Client: The target is an anti-sigma factor antagonist from Bacillales.

Target sequence: MNYSIVEKGNDSLEVWIEGDIDIDSTEEFDEHLVPLMEKHRSVTLSLQDVPFVDSSGIGVLLNTVRNLNDKGIAISIRNVQKEVMEVFELLEIPEILGRNVLG

Starting nanobody sequence: QVQLVESGGGLVQAGGSLRLSCAASGFTVRNYAMAWYRQAPGKQRELVAAITKSGRLLYADFVKGRFTISRGNAKNTVYLQMNSLSVEDTAVYYCATLQLGPGGAITYYWGQGTQVTVSS

Co-folded model of the target and the binder:
């Protein structure tokens, strides 16, 4: 998993993920991405270049959203590829996260 | 072992109806998302309808209220009622479920498919 960061005005962060989100992504999220996101008022996470997310990857996303929301930080997940979104819908992920996070 | 067996396909005239059945074994259909996909020659497989674990229903836009997915939990079976069929509905219809695979991968399990042919 690779990522890139765009700092925006008004304490907003864009994070662009490239590659699969799976068990190997846990360390990148917990040790690098989440600590950075916590320094911002809002975060947009783009999955445009993510072709696959497994159950561990779904867990990472759920935990990230929960951690940020607990701190009052707005997060949205955008640009989900059609096949990944079909998996999310079948597993009811948008209902778990809230449609404002993942719509 | 997860197995899905479709039945109920066939030849039908435009405007007609068919009911597809998907008998499942190796798991309980109530506990997993169940879906119908279709694939016409030369096209990619596409979602037709799904029912989630919680019972939420999902339909592709092209369904336009013509199809209904349901579960028969006592028979461990999923159905697709197809009404007002048109030539564009001609395809192989596949039953599917999502399962967690080895290594945490999310895997679709597929049936063999049943042919639906709509003549005008």
């Amino acid at each position: 998993m690779n990522y890139s960061i765009v700092e925006k005005g008004n304490d907003s962060l864009e994070v662009w993920i490239e590659g699969d989100i799976d068990i190997d992504s846990t360390e990148e999220f917990d040790e690098h991405l989440v600590p950075l996101m916590e320094k911002h008022r809002s975060v947009t996470l783009s999955l445009q270049d993510v072709p696959f997310v497994d159950s561990s990857g779904i867990g990472v996303l759920l935990n990230t959203v929960r951690n940020l929301n607990d701190k009052g930080i707005a997060i949205s997940i955008r640009n989900v590829q059609k096949e990944v979104m079909e998996v999310f819908e079948l597993l009811e992920i948008p209902e778990i996260l809230g449609r404002n996070v993942l719509g | 072992q997860v197995q899905l067996v479709e039945s109920g396909g066939g030849l039908v005239q435009a405007g007609g109806s068919l009911r597809l059945s998907c008998a499942a074994s190796g798991f309980t259909v109530r506990n997993y998302a169940m879906a119908w996909y279709r694939q016409a020659p030369g096209k990619q497989r596409e979602l037709v309808a799904a029912i989630t674990k919680s019972g939420r229903l999902l339909y592709a836009d092209f369904v336009k209220g013509r199809f209904t997915i349901s579960r028969g939990n006592a028979k461990n079976t999923v159905y697709l009622q197809m009404n007002s069929l048109s030539v564009e509905d001609t395809a192989v219809y596949y039953c599917a479920t999502l399962q967690l695979g080895p290594g945490g991968a999310i895997t679709y399990y597929w049936g063999q498919g049943t042919q639906v042919t709509v003549s005008s």

Consultant: All structures and binding effects here are computed estimates, untested by experiment.

Client: With each chain numbered sequentially, could changing the binder's serine 54 to asparagine weaken the interaction?

Consultant: Unlikely; predicted binding stays similar. In CDR2, Ser54 hydrogen-bonds to the target's Glu92. Asparagine keeps that bond and adds packing against the glutamate, while binder Ala50 loses contact with target Leu90. Either polar side chain seems to serve. The starting design remains the reference, the best so far, on which candidates are built.

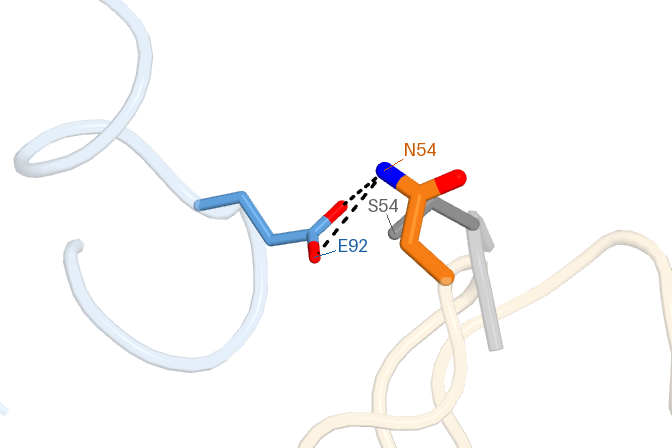
Serine 54 to asparagine beside target Glu92, with the old side chain gray, the new one orange and target residues blue. Throughout, dashed lines are the polar contacts of just the one model drawn; a bond that most other predictions lack is treated as absent in the text.

Client: Would threonine 52 to tyrosine, with glycine 104 to tyrosine, strengthen the binder's grip?

Consultant: No, the predicted grip weakens. Thr52 in CDR2 rests against the target's Leu90 and Glu92 and hydrogen-bonds to the latter, while Gly104 in CDR3 grazes target Ser55. The candidate cannot be placed reliably. Crowding by the rings is plausible, but this pair does not show which is responsible.

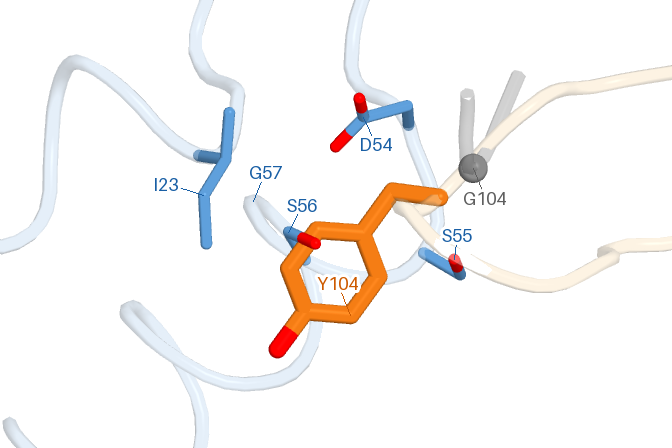
Glycine 104 to tyrosine, overlaid on the reference pose, near target Asp54, Ser55 and Ser56.

Client: Imagine a binder differing from the reference only by leucine 58 to phenylalanine. How would its affinity compare?

Consultant: Its predicted affinity is lower. Leu58 in CDR2 lies against the target's Glu89 and Leu90, whereas phenylalanine keeps only Glu89. The flat ring probably fits that leucine less well than a branched chain does, although both are hydrophobic.

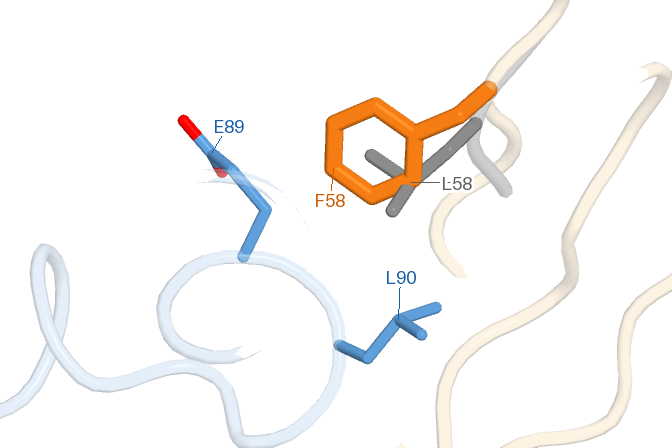
Leucine 58 to phenylalanine, with target Glu89 and Leu90.

Client: Estimate whether glycine 103 to serine improves, impairs or maintains binding.

Consultant: It is expected to maintain it. Neither residue makes lasting contact with the target from this CDR3 position, so the added hydroxyl apparently has no partner there. The reference keeps its glycine.

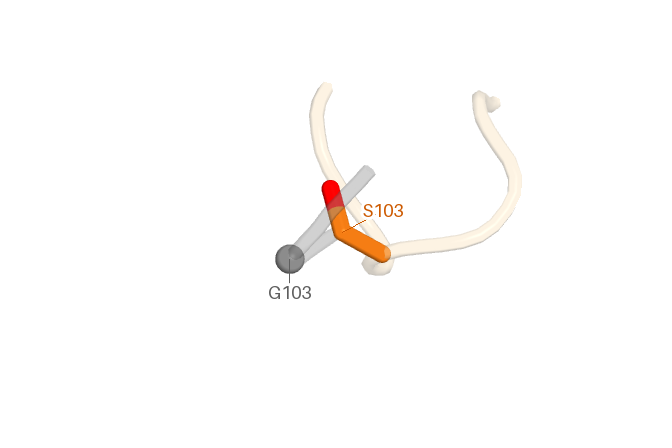
Glycine 103 to serine, with no target residue near enough to draw.

Client: Does alanine 50 to tryptophan, with glycine 104 to tyrosine, weaken or strengthen the association?

Consultant: It weakens it greatly in the predictions. The binder's small Ala50 sits against target Leu90, and its Gly104 skims target Ser55. With both enlarged, no dependable bound arrangement emerges. There may be too little room for the rings, though their effects cannot be separated.

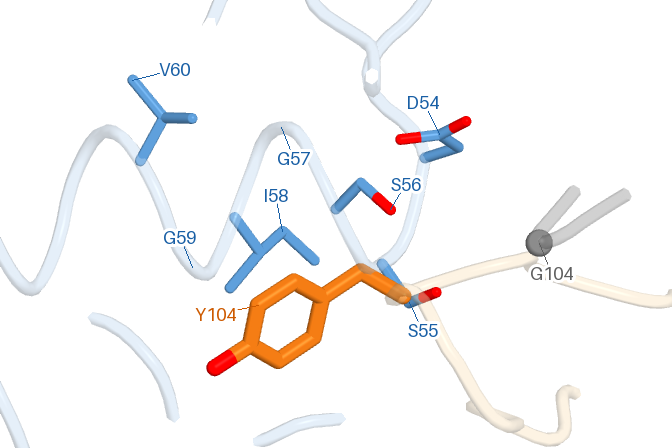
Glycine 104 to tyrosine, overlaid on the reference pose, beside the target stretch from Asp54 to Val60.

Client: Could leucine 98 to asparagine weaken the interaction?

Consultant: Yes, it is predicted to weaken it severely. Leu98 in CDR3 nestles against the target's helical Leu90 and Leu91, and with asparagine the binder's placement becomes uncertain. Asparagine is similar in size but polar, which suggests that this patch needs a hydrophobic partner.

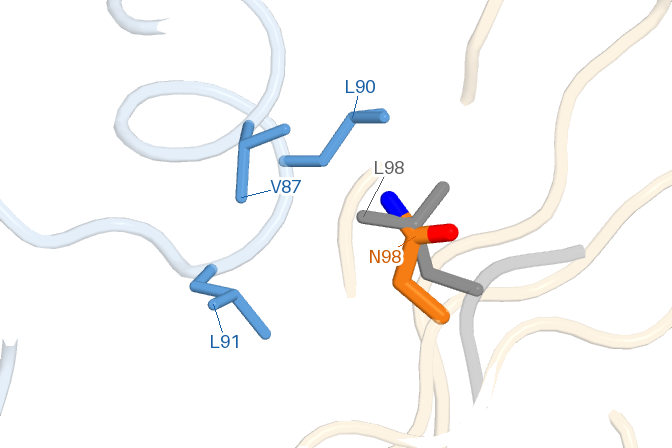
Leucine 98 to asparagine, with target Val87, Leu90 and Leu91.

Client: Would tyrosine 108 to arginine strengthen the grip?

Consultant: No, modelled binding stays roughly where it is. Tyr108 in CDR3 only brushes the target's Val87, and arginine brushes Val87 and Leu90. Neither engages firmly in this setting, so little seems to be gained or lost, and the reference stands.

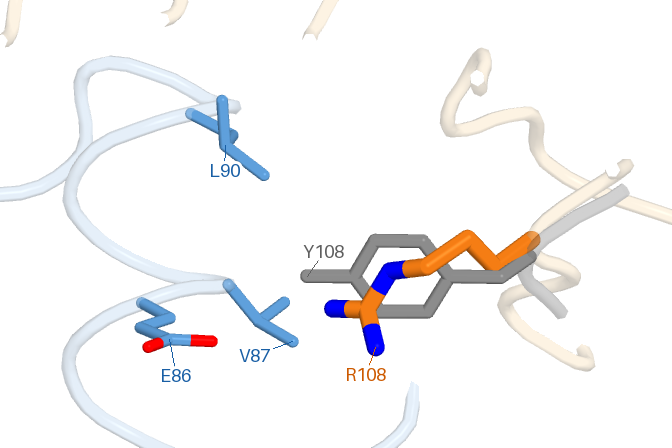
Tyrosine 108 to arginine, with target Glu86, Val87 and Leu90.

Client: Imagine threonine 52 to tyrosine as the only substitution. How would affinity compare?

Consultant: Computed affinity is far below the reference's. The binder gives up the threonine that fits against target Leu90 and hydrogen-bonds to Glu92, and finds no convincing pose. This substitution is therefore harmful by itself, probably because tyrosine carries its hydroxyl too far out, on a ring too large for the site.

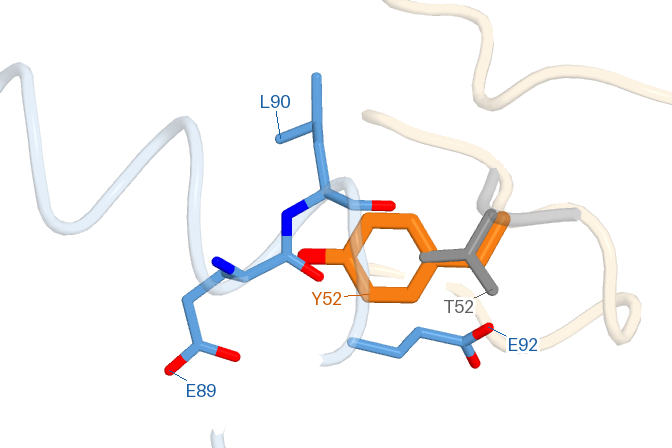
Threonine 52 to tyrosine, overlaid on the reference pose, with target Glu89, Leu90 and Glu92.

Client: Estimate whether alanine 33 to tyrosine, plus threonine 52 to tyrosine, improves, impairs or maintains binding.

Consultant: It is expected to impair it heavily. Ala33 in CDR1 and Thr52 in CDR2 both touch the target's Leu90, and the candidate has no trustworthy placement. Tyr52 alone is already very damaging, so this says little about Tyr33.

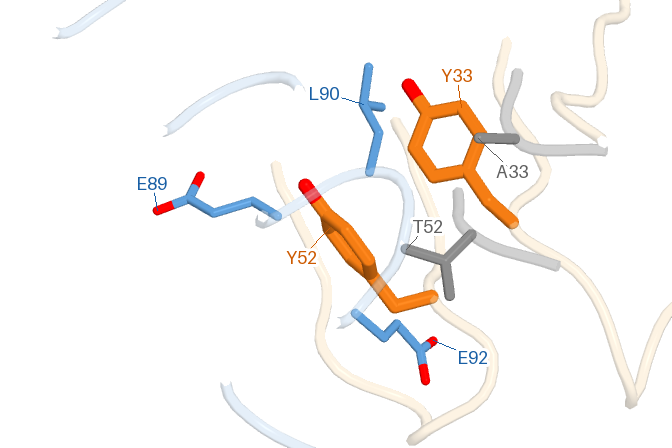
Threonine 52 to tyrosine and alanine 33 to tyrosine, with target Glu89, Leu90 and Glu92.

Client: Does arginine 30 to serine, with alanine 105 to arginine, weaken or strengthen the association?

Consultant: Neither, by prediction. Binder position 30 has no persistent target contact before or after. Arg105 just reaches the target's Ser55, where alanine has no steady partner, and binder Ala50 loses its contact with target Leu90. These changes appear peripheral and are not kept.

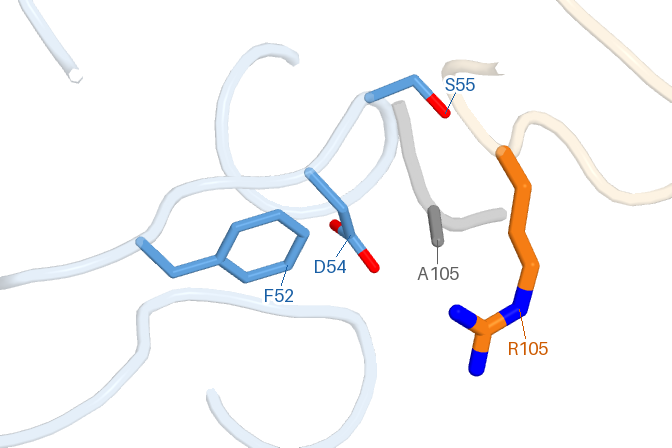
Alanine 105 to arginine, with target Phe52, Asp54 and Ser55.

Client: Could threonine 52 to histidine, with leucine 98 to tryptophan, weaken the interaction?

Consultant: Yes, a large loss is predicted. Both original residues lean on the target's Leu90, with Thr52 also bonding to target Glu92 and Leu98 meeting target Leu91. The candidate yields no reliable complex. Larger rings may disrupt a close fit, but neither can be blamed individually.

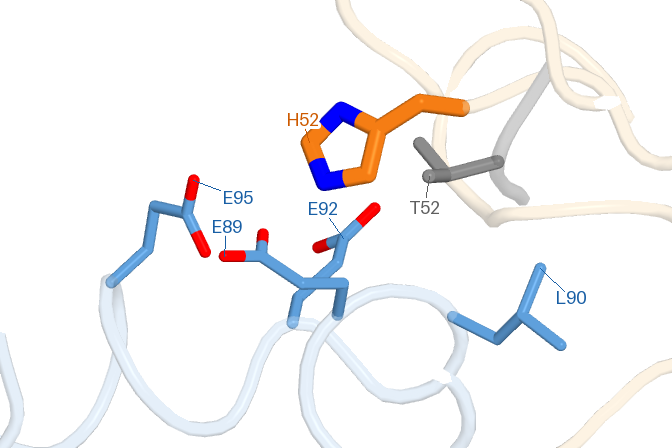
Threonine 52 to histidine, with target Glu89, Leu90, Glu92 and Glu95.

Client: Would tyrosine 108 to phenylalanine strengthen the grip?

Consultant: Yes, it strengthens predicted binding. Where tyrosine merely grazes the target's Val87, phenylalanine settles against both Val87 and Leu90, although binder Ala50 loses its Leu90 contact. Removing the hydroxyl probably lets the ring sit closer to this nonpolar helix surface. This candidate becomes the reference.

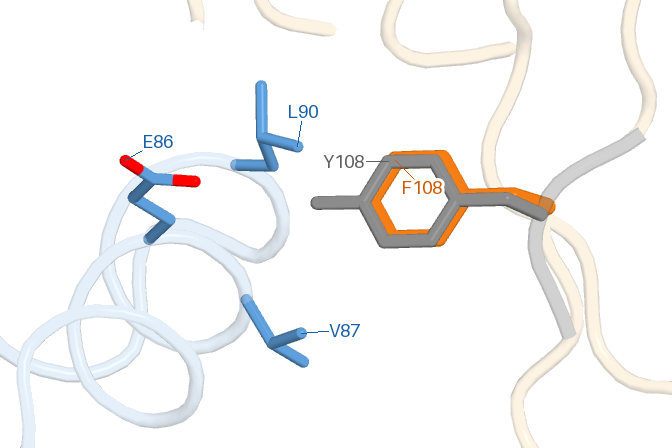
Tyrosine 108 to phenylalanine, with target Glu86, Val87 and Leu90.

Client: Imagine this reference with threonine 52 to asparagine and isoleucine 106 to phenylalanine. How would its affinity compare?

Consultant: Predicted affinity is much lower, and the binder sits differently. Asn52 still touches target Leu90 and Glu92 but lacks threonine's hydrogen bond. Ile106 in CDR3 contacts the target's Asp54, Ser55 and Val87; Phe106 instead meets its Leu62, Arg66 and Ile96, with a backbone hydrogen bond to Asn63. These contacts belong to an altered pose, which either substitution could cause.

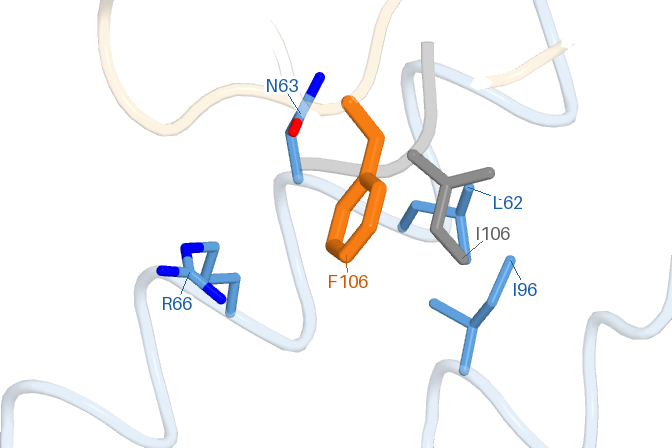
Isoleucine 106 to phenylalanine, with the old binder overlaid on the new pose, near target Leu62, Asn63, Arg66 and Ile96.

Client: Estimate the effect on binding of arginine 56 to glycine, together with leucine 58 to asparagine.

Consultant: A severe impairment is expected. In the reference, CDR2's Arg56 forms salt bridges with the target's Glu89 and Glu95, despite the like charge of target Arg99 nearby. Binder Leu58 also rests on Glu89. The candidate has no well-defined pose, plausibly because charge pairing and packing are removed together.

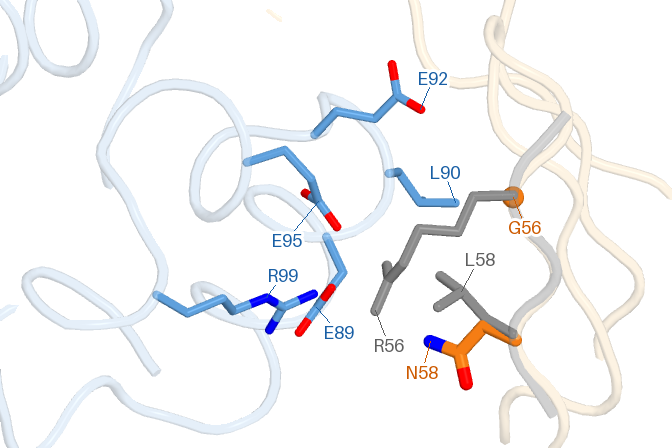
Arginine 56 to glycine and leucine 58 to asparagine, with target Glu89, Leu90, Glu92, Glu95 and Arg99.

Client: Does leucine 100 to valine weaken or strengthen the association?

Consultant: It does neither in the predictions. Leu100 in CDR3 lightly touches target Ser55, and valine also skims Leu91. Elsewhere, binder Ser54 gains a backbone hydrogen bond to target Glu92, and binder Ile106 reaches Leu91. In exchange, binder Thr52 loses its packing against target Leu90, and binder Gly104 its bond to the Ser55 backbone. These shifts may cancel, and the reference stays.

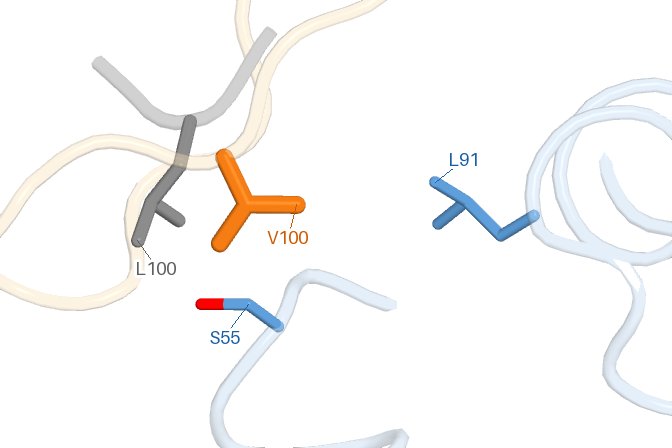
Leucine 100 to valine, with target Ser55 and Leu91.

Client: Could serine 54 to arginine, with glycine 104 to alanine, weaken the interaction?

Consultant: Yes, modelled binding is weaker. Arg54 trades serine's hydrogen bond to target Glu92 for a salt bridge and packing, while Ala104 keeps glycine's backbone bonding to target Ser55. The contacts do not explain the loss; a new salt bridge is no guarantee of improvement.

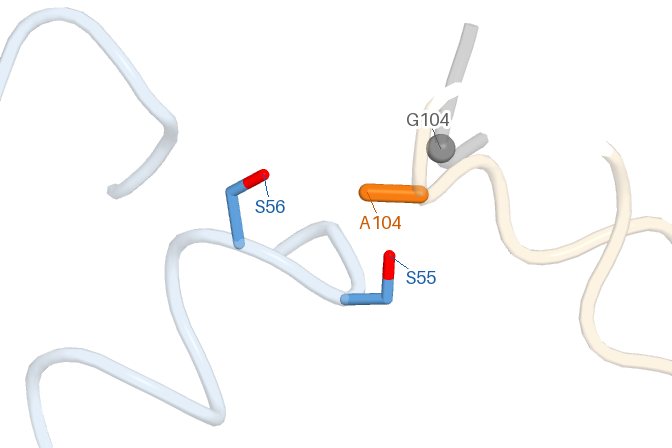
Glycine 104 to alanine, with target Ser55 and Ser56.

Client: Would asparagine 31 to aspartate, with isoleucine 106 to phenylalanine, strengthen the grip?

Consultant: Yes, the predicted grip is stronger. Phe106 keeps isoleucine's contacts with target Asp54 and Ser55 and exchanges Val87 for Ile58 and Leu91. Binder Ala105 gains contact with target Phe52, while binder Phe108 loses Val87. Position 31 in CDR1 has no steady contact either way, so the ring's hydrophobic reach is the likelier cause, though it is not isolated. Both substitutions enter the reference.

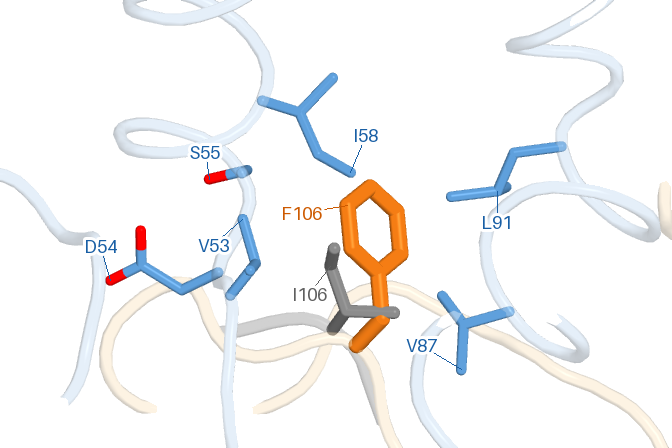
Isoleucine 106 to phenylalanine, with target Asp54, Ser55, Ile58, Val87 and Leu91.

Client: Imagine this reference changed only by glycine 104 to glutamine and phenylalanine 108 to arginine. How would affinity compare?

Consultant: Predicted affinity is much higher, and both are kept. Gln104 preserves the backbone bonding to target Ser55. Arg108 gives up phenylalanine's contact with target Leu90 for salt bridges to Glu83 and Glu86. The binder's framework residues Tyr37 and Leu47 now meet Glu86 too, while its Phe106 leaves target Asp54. Charge pairing is a plausible cause, yet Arg108 in the starting design makes no such bridges and brings no gain. It may depend on Gln104 or on the other substitutions carried forward.

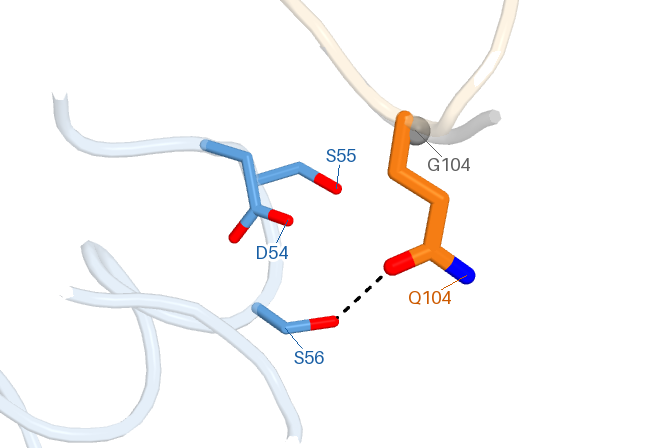
Glycine 104 to glutamine, with target Asp54, Ser55 and Ser56.

Client: Which design is best overall?

Consultant: That last candidate, predicted to bind far better than the start, with a confidently modelled interface. It carries asparagine 31 to aspartate, glycine 104 to glutamine, isoleucine 106 to phenylalanine and tyrosine 108 to arginine.

Final sequence: QVQLVESGGGLVQAGGSLRLSCAASGFTVRDYAMAWYRQAPGKQRELVAAITKSGRLLYADFVKGRFTISRGNAKNTVYLQMNSLSVEDTAVYYCATLQLGPGQAFTRYWGQGTQVTVSS

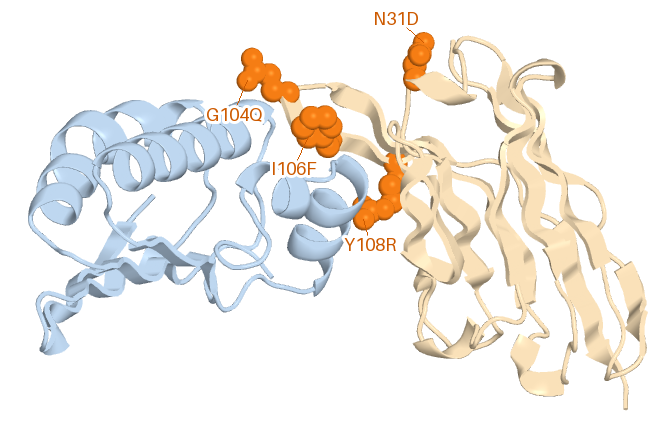
The whole final complex, with the target pale blue, the binder pale orange and side chains that differ from the start as orange spheres.

Client: What does this target want from a binder?

Consultant: The predictions favor a close hydrophobic fit around the target's Val87, Leu90 and Leu91. The binder supplies it through a small Ala33, a compact Thr52 and a nonpolar Leu98, with an aromatic Phe106 spanning target Leu91 and Ile58.

Around that patch, they favor partners for the target's glutamates. Binder Thr52 and Ser54 hydrogen-bond to Glu92, Arg56 pairs with Glu89 and Glu95, and Leu58 rests against Glu89. In the final setting, binder Arg108 pairs with Glu83 and Glu86, and framework Tyr37 hydrogen-bonds to Glu86. Binder position 104 holds target Ser55 through its backbone and accommodates glutamine.

They disfavor tyrosine at binder position 52, asparagine at 98 and phenylalanine at 58. Every candidate replacing Thr52 fares worse, as do those putting large rings at 33, 50, 98 or 104, or removing Arg56 and Leu58, although paired substitutions leave individual blame uncertain. The substitutions at the loosely engaged positions 30, 100, 103 and 105 make little predicted difference.